# Questions for an Antibody Facing an AMP-Binding Enzyme C-Terminal Domain

The target is the AMP-binding enzyme C-terminal domain-containing protein from Chloroflexota.

Target sequence: MIVSGGENIYPKVIEEVLFKHPAVADAAVIGIPDQEWGEAVKAVVQLHKGASATENELIQHCRGQVGGFELPKSVDFTDTLPRNPSGKVLKRELREPYREGQGRRVAGS

Starting antibody, heavy and light variable domains, each numbered sequentially: VH: EVQLQQSGAELVKPGASVKLSCTSSGFTITDSYIQWVKQRPEEGLEWIGRINAYRGSAKYDPKFQGKATITVDTSSNTAYLQLNSLTSEDTALYYCTRHSFENPRKDIYWGQGTLVTVSA VL: DIQMTQSPASLSASVGETVTITCRASGNIDNGLSWFQQKQGKSPQLLVYSASKLADGVPSRFSGSGSGTQYSLKINSLQPEDFGTYYCQHFGSVSWTFGGGTKLEIK

Backbone model:
């Protein structure tokens, strides 16, 4: 669960929409620290080999399919998502680069 | 332009209920939180609650649990505040406010207020 | 729930003076606070959002500051039009709590 702008946001809602995009092979949605939002919604996306999509394209894909309050503020691309042996994404590992201090690192993502 | 038009003043008897409206123009209400705020005469602002107009889910100050019900009708771009079991303590000016999802701390618009007078 | 304690409850000051109004939160609110001005008979208007950012059209004699649990609104060189009541509001995940208000009167 992510808390952004005073709202509880559920990553699965956004992840399901991202999976509908034909370029998306895998996706995880996390909250990262943010001065304006408390937490900012970030998607971490693995594209299919040979596929292309931009950050803005994926954000616009979500627009109208999720509420404006839960729209990703940013998208990072990765070659692979970390998973445990049961297949669950290790979201703590995805969040770890952003937990050091508040400010620039959160806004720079 | 963004505007909130609130329903007219109400004069009601103790024990009754009232339903106030807050109609939006210049934006689609589903892009917004709608807050309701109470202000008794010569008193401060009290937060009643808010609704996520996309999700239809409301949150309330504990003081207003059971007293207030906040709803939205997206087809008419209107939010509502229902107040039950009215007493003299409910005599107040009631504001609705709109907060954009884009920037809910900055993009804030206030309605003109609706006066509710509870009198025997 | 976060409680907001605003002080002072009332304040008298002369034109040209500098005044400071404070809000203390019962827990860390991470700059999730706005300041409003309400003139008699009018709806409140936003002055400062996110603790320190001026809303559009607000004179630069207004400034917000603070972090964590302690926040302030400062009005430099008070003008006659600054009369009214000032409120802070926290925008939390559970509640959007107001401070008790500060009534500012010109002496």
């Amino acid at each position: 669960m992510i808390v952004s702008g005073g709202e509880n946001i559920y990553p699965k809602v956004i992840e399901e929409v991202l999976f509908k995009h034909p370029a998306v092979a895998d996706a995880a949605v996390i909250g990262i620290p943010d001065q304006e939002w408390g937490e900012a919604v970030k998607a971490v996306v693995q594209l299919h080999k040979g596929a292309s999509a931009t950050e803005n394209e994926l954000i616009q894909h979500c627009r109208g399919q999720v509420g404006g309050f839960e729209l990703p503020k940013s998208v990072d691309f990765t070659d692979t998502l970390p998973r445990n042996p049961s297949g669950k994404v290790l979201k703590r590992e995805l969040r770890e680069p952003y937990r050091e201090g508040q400010g620039r690192r959160v806004a720079g993502s | 332009e963004v505007q909130l038009q609130q329903s007219g003043a109400e004069l009601v008897k103790p024990g009754a209920s009232v339903k106030l409206s807050c109609t939006s123009s210049g934006f689609t209400i589903t892009d917004s939180y709608i807050q309701w705020v109470k202000q008794r005469p010569e008193e401060g602002l009290e937060w009643i609650g808010r609704i996520n107009a996309y999700r239809g889910s409301a949150k309330y100050d504990p003081k207003f649990q059971g007293k207030a019900t906040i709803t939205v009708d997206t087809s008419s771009n209107t939010a509502y505040l229902q107040l039950n079991s009215l007493t003299s303590e409910d005599t107040a000016l009631y504001y609705c406010t709109r907060h954009s999802f884009e920037n809910p701390r900055k993009d804030i618009y206030w309605g003109q207020g609706t006066l509710v007078t509870v009198s025997a | 729930d976060i409680q907001m304690t605003q002080s002072p409850a009332s304040l008298s000051a002369s034109v040209g003076e500098t005044v400071t109004i404070t809000c203390r939160a019962s827990g860390n609110i991470d700059n999730g606070l706005s300041w409003f001005q309400q003139k008699q008979g009018k709806s409140p208007q936003l002055l400062v959002y996110s603790a320190s950012k001026l809303a559009d059209g607000v004179p630069s004699r207004f400034s917000g500051s603070g972090s964590g649990t302690q926040y302030s609104l400062k009005i430099n060189s008070l003008q006659p039009e600054d009369f009214g009541t000032y409120y802070c509001q926290h925008f939390g995940s559970v509640s959007w709590t107001f401070g008790g208000g500060t009534k500012l009167e010109i002496k």

Every structure and every binding effect described here is computed; none has been measured.

## Heavy tyrosine 54 to glutamate, heavy phenylalanine 101 to tyrosine

In the template, heavy Tyr54 in CDR-H2 packs against target Val66, Gly67 and Phe69, while heavy Phe101 in CDR-H3 lies against target Gly68 and Phe69. What happens when the first becomes acidic and the second gains a hydroxyl?

Prediction: affinity decreases greatly, and the template stays. The model finds no reliable placement for this variant, so its new contacts cannot be read. A likely factor is the loss of Tyr54's aromatic surface, though the two replacements are not separated.

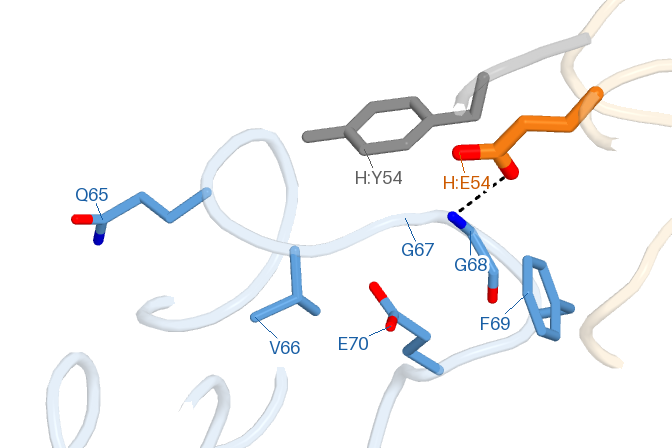
Heavy tyrosine 54 to glutamate, old side chain gray and new one orange, with target residues including Val66, Gly67 and Phe69 in blue. Here and below, any dashes link polar atoms that lie close in one sampled model; the text goes by what most predictions agree on, which may be fewer bonds.

## Heavy arginine 55 to serine, light serine 93 to tyrosine

Heavy Arg55 in CDR-H2 forms a salt bridge with target Glu7, hydrogen-bonds to the backbone of Asn8 and packs on Phe69. Light Ser93 in CDR-L3 only grazes target Gly6 and Asn8. Can a short neutral side chain replace the arginine while a bulky one replaces the serine?

Prediction: this variant ranks much lower, so the template is unchanged. Again the modelled pose is too uncertain to show new contacts. Serine has no charge to pair with Glu7, which probably matters; the tyrosine's share is unknown.

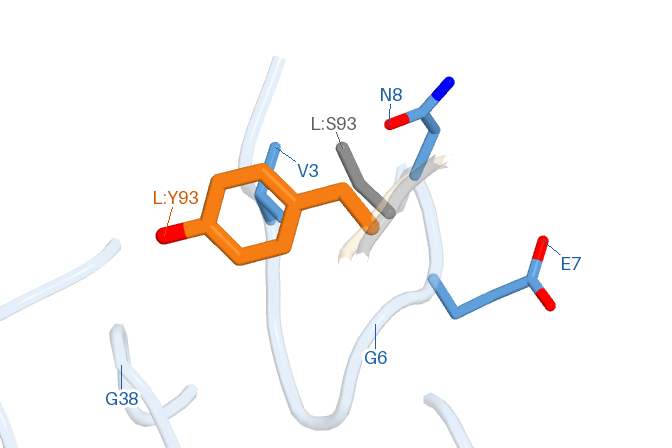
Light serine 93 to tyrosine, with the variant laid onto the earlier design's pose, near target Gly6, Glu7 and Asn8.

## Heavy phenylalanine 101 to tryptophan, heavy arginine 105 to serine

Both positions are in CDR-H3. Phe101 packs on target Gly68 and Phe69, and Arg105 hydrogen-bonds to the backbone of Glu36. Would a larger aromatic ring at one and a smaller polar group at the other serve as well?

Prediction: the pair is very harmful, and the template is kept. No trustworthy arrangement emerges at either position. Tryptophan may simply be too large for the space phenylalanine fills, but serine changes at the same time and could share the blame.

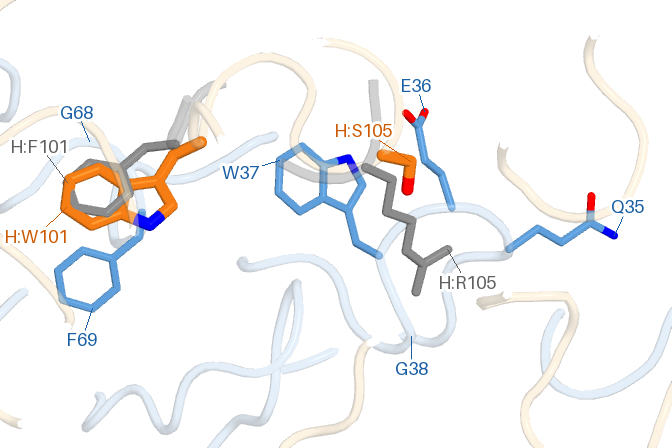
Heavy phenylalanine 101 to tryptophan and heavy arginine 105 to serine, with target residues including Glu36, Trp37, Gly68 and Phe69.

## Heavy arginine 105 to phenylalanine, light serine 93 to alanine

Heavy Arg105 still offers its hydrogen bond to the backbone of target Glu36, and light Ser93 still sits at the edge of Gly6 and Asn8. What if the arginine becomes a greasy ring and the serine loses its hydroxyl?

Prediction: a much poorer binder, leaving the template in place. The variant's contacts cannot be resolved. Phenylalanine's side chain cannot make the polar contact to Glu36, a plausible cost, although alanine is not tested alone.

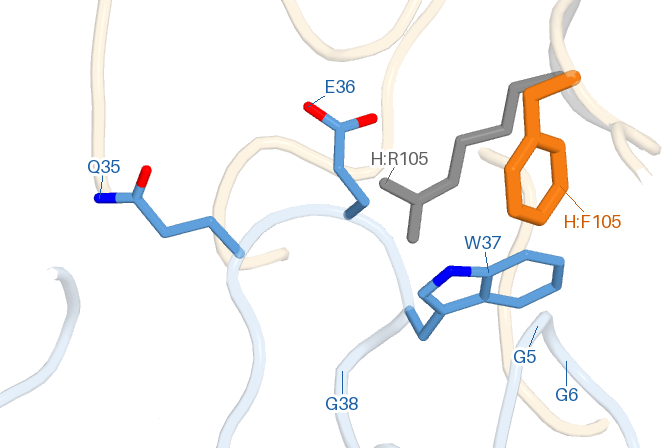
Heavy arginine 105 to phenylalanine, with the variant laid onto the earlier design's pose, near target Gln35, Glu36 and Trp37.

## Heavy arginine 55 to tyrosine, light serine 50 to tyrosine, light serine 93 to glycine

Heavy Arg55 pairs with target Glu7 and also touches Asn8 and Phe69. Light Ser50 in CDR-L2 hydrogen-bonds to target Glu36; light Ser93 makes only marginal contact with Gly6 and Asn8. Could tyrosine at 55 trade charge for aromatic surface, alongside the two light-chain replacements?

Prediction: affinity drops sharply, and the template does not move. The computed pose is unsettled at all three sites. As with serine at 55, the positive charge facing Glu7 is gone, which may explain part of the loss.

## Heavy proline 104 to arginine, light phenylalanine 91 to tyrosine

Heavy Pro104 in CDR-H3 packs on target Trp37. Light Phe91 in CDR-L3 just brushes Gly6. Does a long, charged side chain at 104 help or hinder when a hydroxyl is added at light 91?

Prediction: this variant ranks higher and becomes the new template, carrying both replacements. Arg104 hydrogen-bonds to the backbone of target Gly5 and packs on Gly5 and Trp37, while light Tyr91 has no steady target contact. Arginine probably helps by adding a polar contact without giving up Trp37, but tyrosine's part is not isolated.

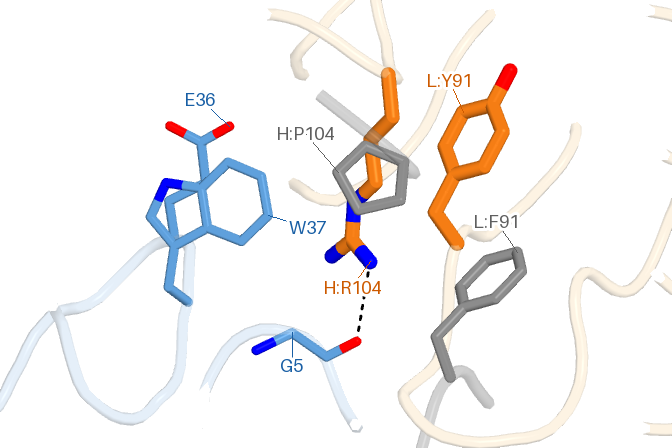
Heavy proline 104 to arginine and light phenylalanine 91 to tyrosine, with target Gly5, Glu36 and Trp37.

## Heavy tyrosine 54 to valine, heavy phenylalanine 101 to tyrosine

Heavy Tyr54 covers target Val66, Gly67 and Phe69; heavy Phe101 covers Gly68 and Phe69. Glutamate at 54 put a charge on this greasy patch. Does valine, which is hydrophobic but small, fare differently beside the same tyrosine at 101?

Prediction: the combination is strongly harmful, and the template holds. Its placement remains unclear. Valine lacks the broad aromatic face of tyrosine, a possible cause that also fits the glutamate result, yet tyrosine 101 accompanies both.

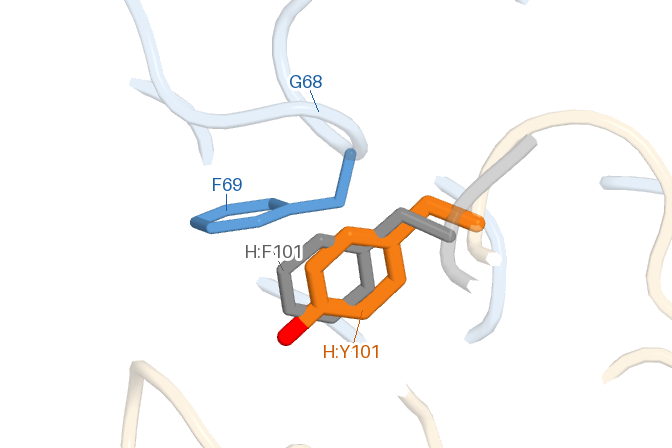
Heavy phenylalanine 101 to tyrosine, with target Gly68 and Phe69.

## Heavy phenylalanine 101 to isoleucine, heavy arginine 104 to proline

Here Phe101 packs on target Gly68 and Phe69, and the template's Arg104 reaches the backbone of Gly5 and packs on Gly5 and Trp37. Is an aliphatic side chain enough at 101 if 104 returns to proline?

Prediction: a far weaker binder; nothing is carried forward. The model gives no dependable view of the new contacts. Isoleucine removes an aromatic ring and proline removes a polar side chain, so either loss, or both, may contribute.

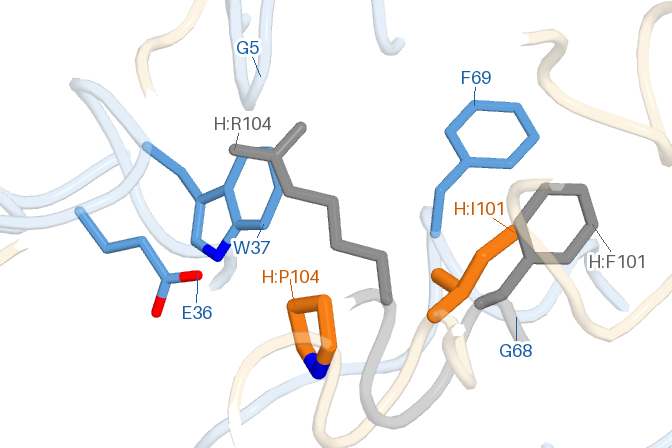
Heavy phenylalanine 101 to isoleucine and heavy arginine 104 to proline, with target residues including Gly5, Trp37, Gly68 and Phe69.

## Heavy arginine 105 to serine, light aspartate 30 to asparagine

In the current template, heavy Arg105 packs on target Glu36, and light Asp30 in CDR-L1 packs on Gln35. Serine at 105 appeared earlier beside tryptophan 101. How does it do with phenylalanine 101 intact, and with a neutral residue at light 30?

Prediction: affinity increases, and both replacements enter the new template. Ser105 hydrogen-bonds to target Glu36 and Trp37, Asn30 keeps its packing on Gln35, and heavy Arg104 now hydrogen-bonds to Ser4 instead of the Gly5 backbone. A small polar side chain seems to suit position 105 here, though asparagine may also help.

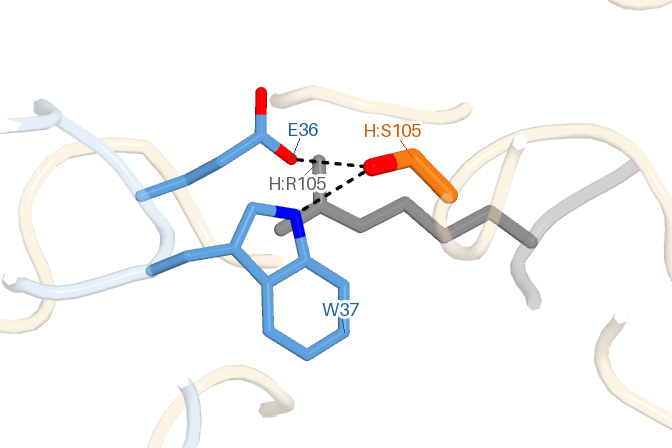
Heavy arginine 105 to serine, with target Glu36 and Trp37.

## Heavy phenylalanine 101 to tyrosine, light glycine 92 to leucine

Heavy Phe101 packs on target Gly68 and Phe69. Light Gly92 in CDR-L3 lies at the margin of Gly5, Gly6, Glu36 and Trp37. What does leucine do there, with tyrosine again at 101?

Prediction: this one ranks far lower, and the template survives. Tyr101 keeps the packing on Gly68 and Phe69, while Leu92 packs on Trp37 and forms a backbone-to-backbone hydrogen bond with Gly6. Ser105 loses its hydrogen bond to Trp37, but other contacts appear, so the contacts do not clearly explain so large a drop.

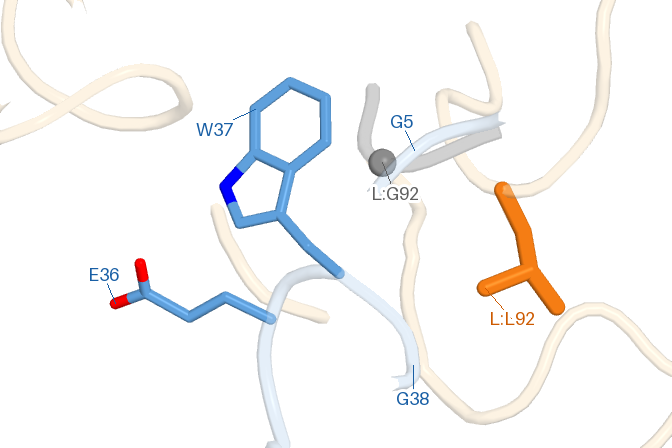
Light glycine 92 to leucine, with target residues Gly5, Glu36, Trp37 and Gly38.

## Heavy asparagine 52 to leucine, heavy arginine 104 to phenylalanine, light serine 93 to leucine

Heavy Asn52 in CDR-H2 hydrogen-bonds to target Glu7 and packs on Glu7 and Phe69. Heavy Arg104 hydrogen-bonds to Ser4 and packs on Trp37, and light Ser93 skims Gly5 and Gly6. Can hydrophobic side chains take over all three places?

Prediction: affinity falls heavily, with no change of template. The variant has no clear modelled pose. Neither leucine nor phenylalanine has a side chain that can hydrogen-bond as the originals do, a likely weakness, but the three effects stay tangled.

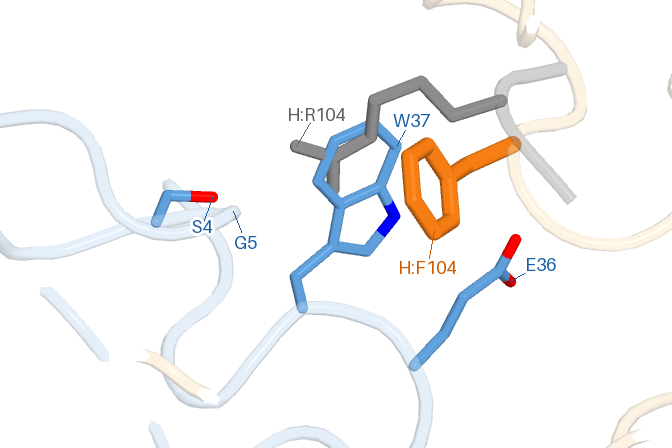
Heavy arginine 104 to phenylalanine, with target Ser4, Gly5, Glu36 and Trp37.

## Heavy arginine 104 to isoleucine, light serine 50 to arginine, light tyrosine 91 to arginine

Heavy Arg104 bonds to target Ser4 and packs on Trp37. Light Ser50 hydrogen-bonds to Glu36, and light Tyr91, now engaged, hydrogen-bonds to Glu36 and packs on Glu36 and Trp37. What if the positive charge leaves the heavy chain and appears twice in the light chain?

Prediction: very harmful; the template remains. Ile104 packs on Glu36 and Trp37 but loses Ser4, light Arg50 merely approaches Gln35 and Glu36, and light Arg91 finds no lasting contact. The lost polar contacts to Ser4 and Glu36 probably outweigh the packing that isoleucine keeps.

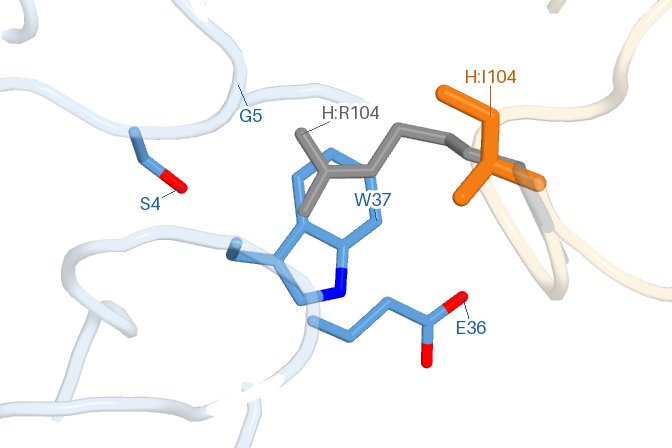
Heavy arginine 104 to isoleucine, with target Ser4, Gly5, Glu36 and Trp37.

## Heavy arginine 104 to valine, light asparagine 31 to histidine

Heavy Arg104 again holds target Ser4 and Trp37, and light Asn31 in CDR-L1 packs on Gln35. Is packing on Trp37 sufficient by itself at 104, with histidine at light 31?

Prediction: a much poorer binder, so the template stands. Val104 still packs on Trp37, but the hydrogen bond to Ser4 is gone, and His31 touches Gln35 and Glu36 only weakly. Valine's lack of a polar group is a reasonable suspect; histidine may add to the damage.

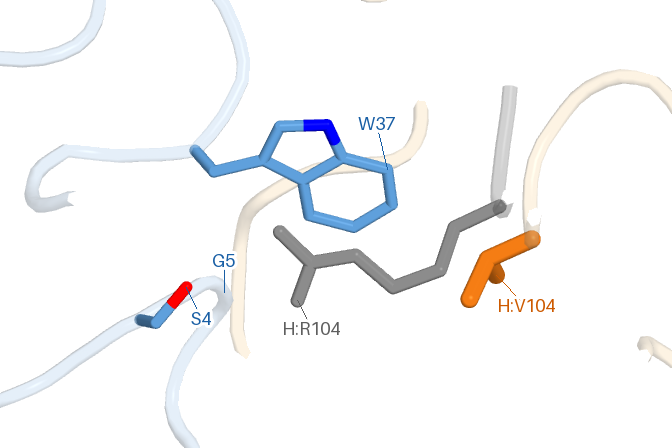
Heavy arginine 104 to valine, with target Ser4, Gly5 and Trp37.

## Heavy threonine 28 to proline, heavy serine 57 to threonine, heavy histidine 99 to glutamine

These positions lie in CDR-H1, CDR-H2 and CDR-H3. Thr28 and His99 make no steady contact with the target, and Ser57 is only marginally near Glu7. Can replacements at the fringe matter?

Prediction: the trio is helpful and becomes the template, all three replacements included. Pro28 and Thr57 have no steady target contact, and Gln99 just reaches Trp37. Elsewhere, heavy Arg50 gains a salt bridge with Glu7 and heavy Arg104 a hydrogen bond to the backbone of Ser4. The replaced residues' own contacts do not explain the gain, and none can be credited alone.

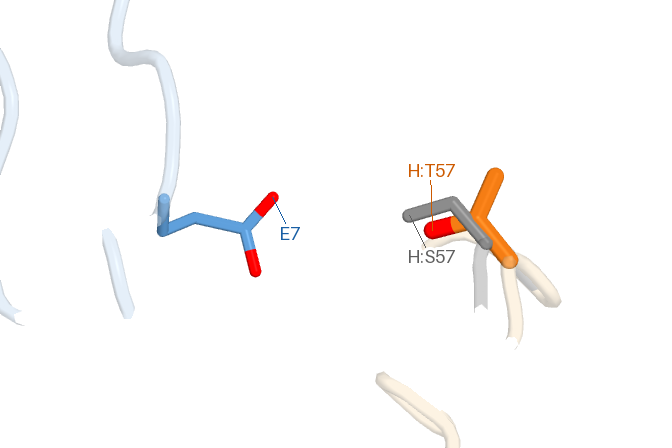
Heavy serine 57 to threonine, with target Glu7.

## Heavy glutamate 102 to aspartate, heavy arginine 104 to proline, heavy serine 105 to phenylalanine

In CDR-H3, Glu102 forms a salt bridge with target Arg63, Arg104 hydrogen-bonds to Ser4 and its backbone while packing on Trp37, and Ser105 hydrogen-bonds to Glu36 and Trp37. How much of this survives three neighboring replacements?

Prediction: affinity decreases greatly, and the template is retained. Asp102 preserves the salt bridge, Pro104 keeps only the packing on Trp37, and Phe105 packs on Glu36. The polar contacts lost at 104 and 105 likely hurt, while the shorter acid's effect cannot be singled out.

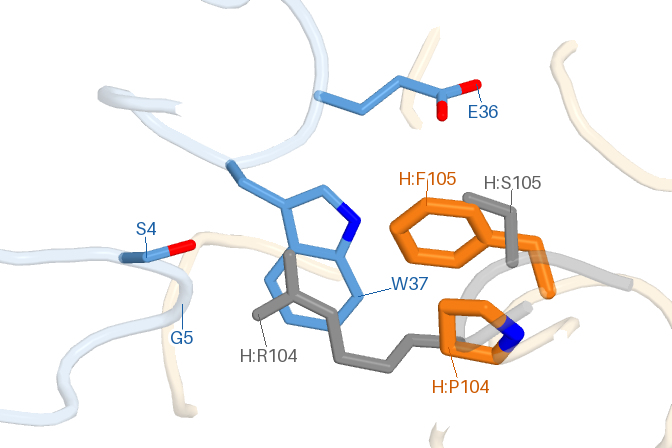
Heavy arginine 104 to proline and heavy serine 105 to phenylalanine, with target Ser4, Gly5, Glu36 and Trp37.

## Heavy arginine 55 to tryptophan, light serine 93 to arginine

Heavy Arg55 keeps its salt bridge with target Glu7, its hydrogen bond to the Asn8 backbone and its packing on Phe69. Light Ser93 lies lightly against Gly5 and Gly6. Might a large ring at 55 work if a positive charge is supplied at light 93 instead?

Prediction: it ranks far lower, and the template is untouched. Once more, no firm pose is available. Tryptophan cannot pair its charge with Glu7 because it has none, which is consistent with the serine and tyrosine variants at 55.

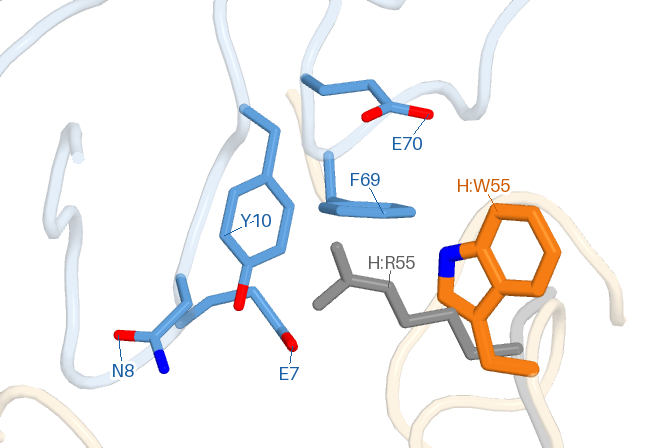
Heavy arginine 55 to tryptophan, with the variant laid onto the earlier design's pose, near target Glu7, Asn8 and Phe69.

## Heavy glutamate 102 to asparagine, light tyrosine 91 to methionine

Heavy Glu102 pairs with target Arg63. Light Tyr91 hydrogen-bonds to Glu36 and packs on Glu36 and Trp37. Can a neutral amide and a flexible hydrophobic side chain stand in for them?

Prediction: strongly harmful, and not carried forward. Asn102 has only slight contact with Arg63, and Met91 has no steady contact. Heavy Arg104 also loses its hydrogen bonds to Ser4. Losing the acid's charge opposite Arg63 and the tyrosine's polar group near Glu36 may both count.

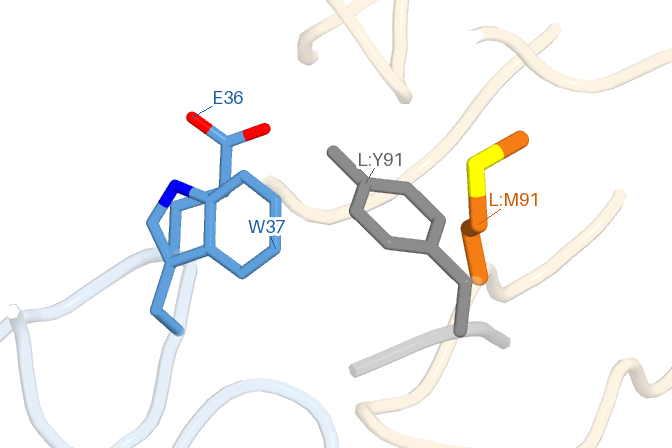
Light tyrosine 91 to methionine, with target Glu36 and Trp37.

## Light asparagine 30 to serine, light serine 50 to lysine, light serine 93 to lysine

Light Asn30 packs on target Gln35, Ser50 hydrogen-bonds to Glu36, and Ser93 sits loosely by Gly5 and Gly6. Since Glu36 is acidic, would lysines improve the light chain's grip?

Prediction: a much poorer binder, and the template stays. Lys50 does form a salt bridge with Glu36 and Lys93 packs on Gly5, but Ser30 scarcely meets Gln35. On the heavy chain, Arg104 loses its hydrogen bonds to Ser4 and Ser105 its bond to Glu36. Those losses may outweigh the new charge pairing.

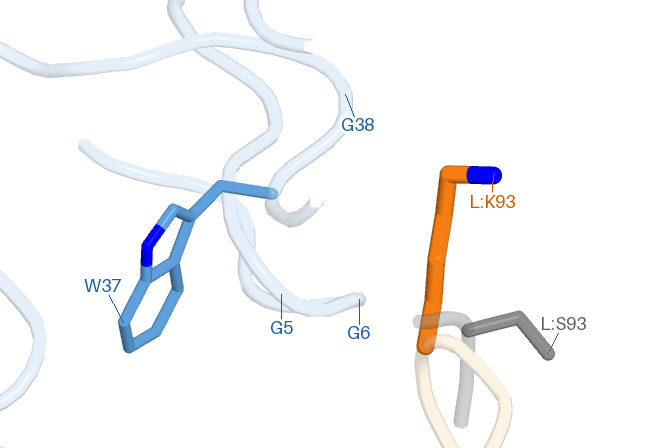
Light serine 93 to lysine, with target Gly5, Gly6, Trp37 and Gly38.

## The design that stands

The best design is the template formed when heavy proline 28, threonine 57 and glutamine 99 joined the earlier replacements: heavy arginine 104 and serine 105, and light asparagine 30 and tyrosine 91. It is predicted to bind far better than the starting antibody.

Final design: VH: EVQLQQSGAELVKPGASVKLSCTSSGFPITDSYIQWVKQRPEEGLEWIGRINAYRGTAKYDPKFQGKATITVDTSSNTAYLQLNSLTSEDTALYYCTRQSFENRSKDIYWGQGTLVTVSA VL: DIQMTQSPASLSASVGETVTITCRASGNINNGLSWFQQKQGKSPQLLVYSASKLADGVPSRFSGSGSGTQYSLKINSLQPEDFGTYYCQHYGSVSWTFGGGTKLEIK

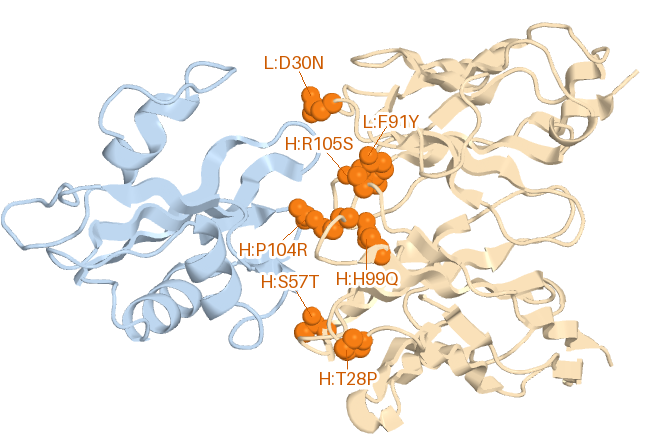
The whole final complex, target pale blue and binder pale orange, with side chains that differ from the start as orange spheres.

## What this target wants from a binder

The predictions favor a heavy chain that answers target Glu7 with positive charge and polar groups: Arg50 and Arg55, helped by Tyr33 and Asn52. Every replacement tried at 55 removes the charge and fares badly, though always with a light 93 change alongside. Arg50 and Tyr33 are never varied, so their importance is read from contacts alone.

Around target Val66 to Phe69, the predictions favor aromatic side chains, with tyrosine at heavy 54 and phenylalanine at heavy 101. Tyrosine, tryptophan and isoleucine at 101 all appear in losing combinations, but none is tested alone.

Near target Ser4 and Trp37, they favor arginine at heavy 104, which can pack and hydrogen-bond together. Proline, phenylalanine, isoleucine and valine all accompany large losses there. Serine suits heavy 105 beside Arg104 and Phe101; phenylalanine at 105 does not prosper. An acid at heavy 102 matches target Arg63, although aspartate's salt bridge does not rescue its combination.

On the light chain, they favor tyrosine at 91 and serine at 50 near Glu36, and asparagines at 30 and 31 beside Gln35. Keeping serine at 93 is the cautious choice, since every combination that alters it ranks much lower. What to avoid, then, is trading polar contacts for grease, or adding charge at the light chain's edge in the hope that one new salt bridge will pay for contacts lost elsewhere.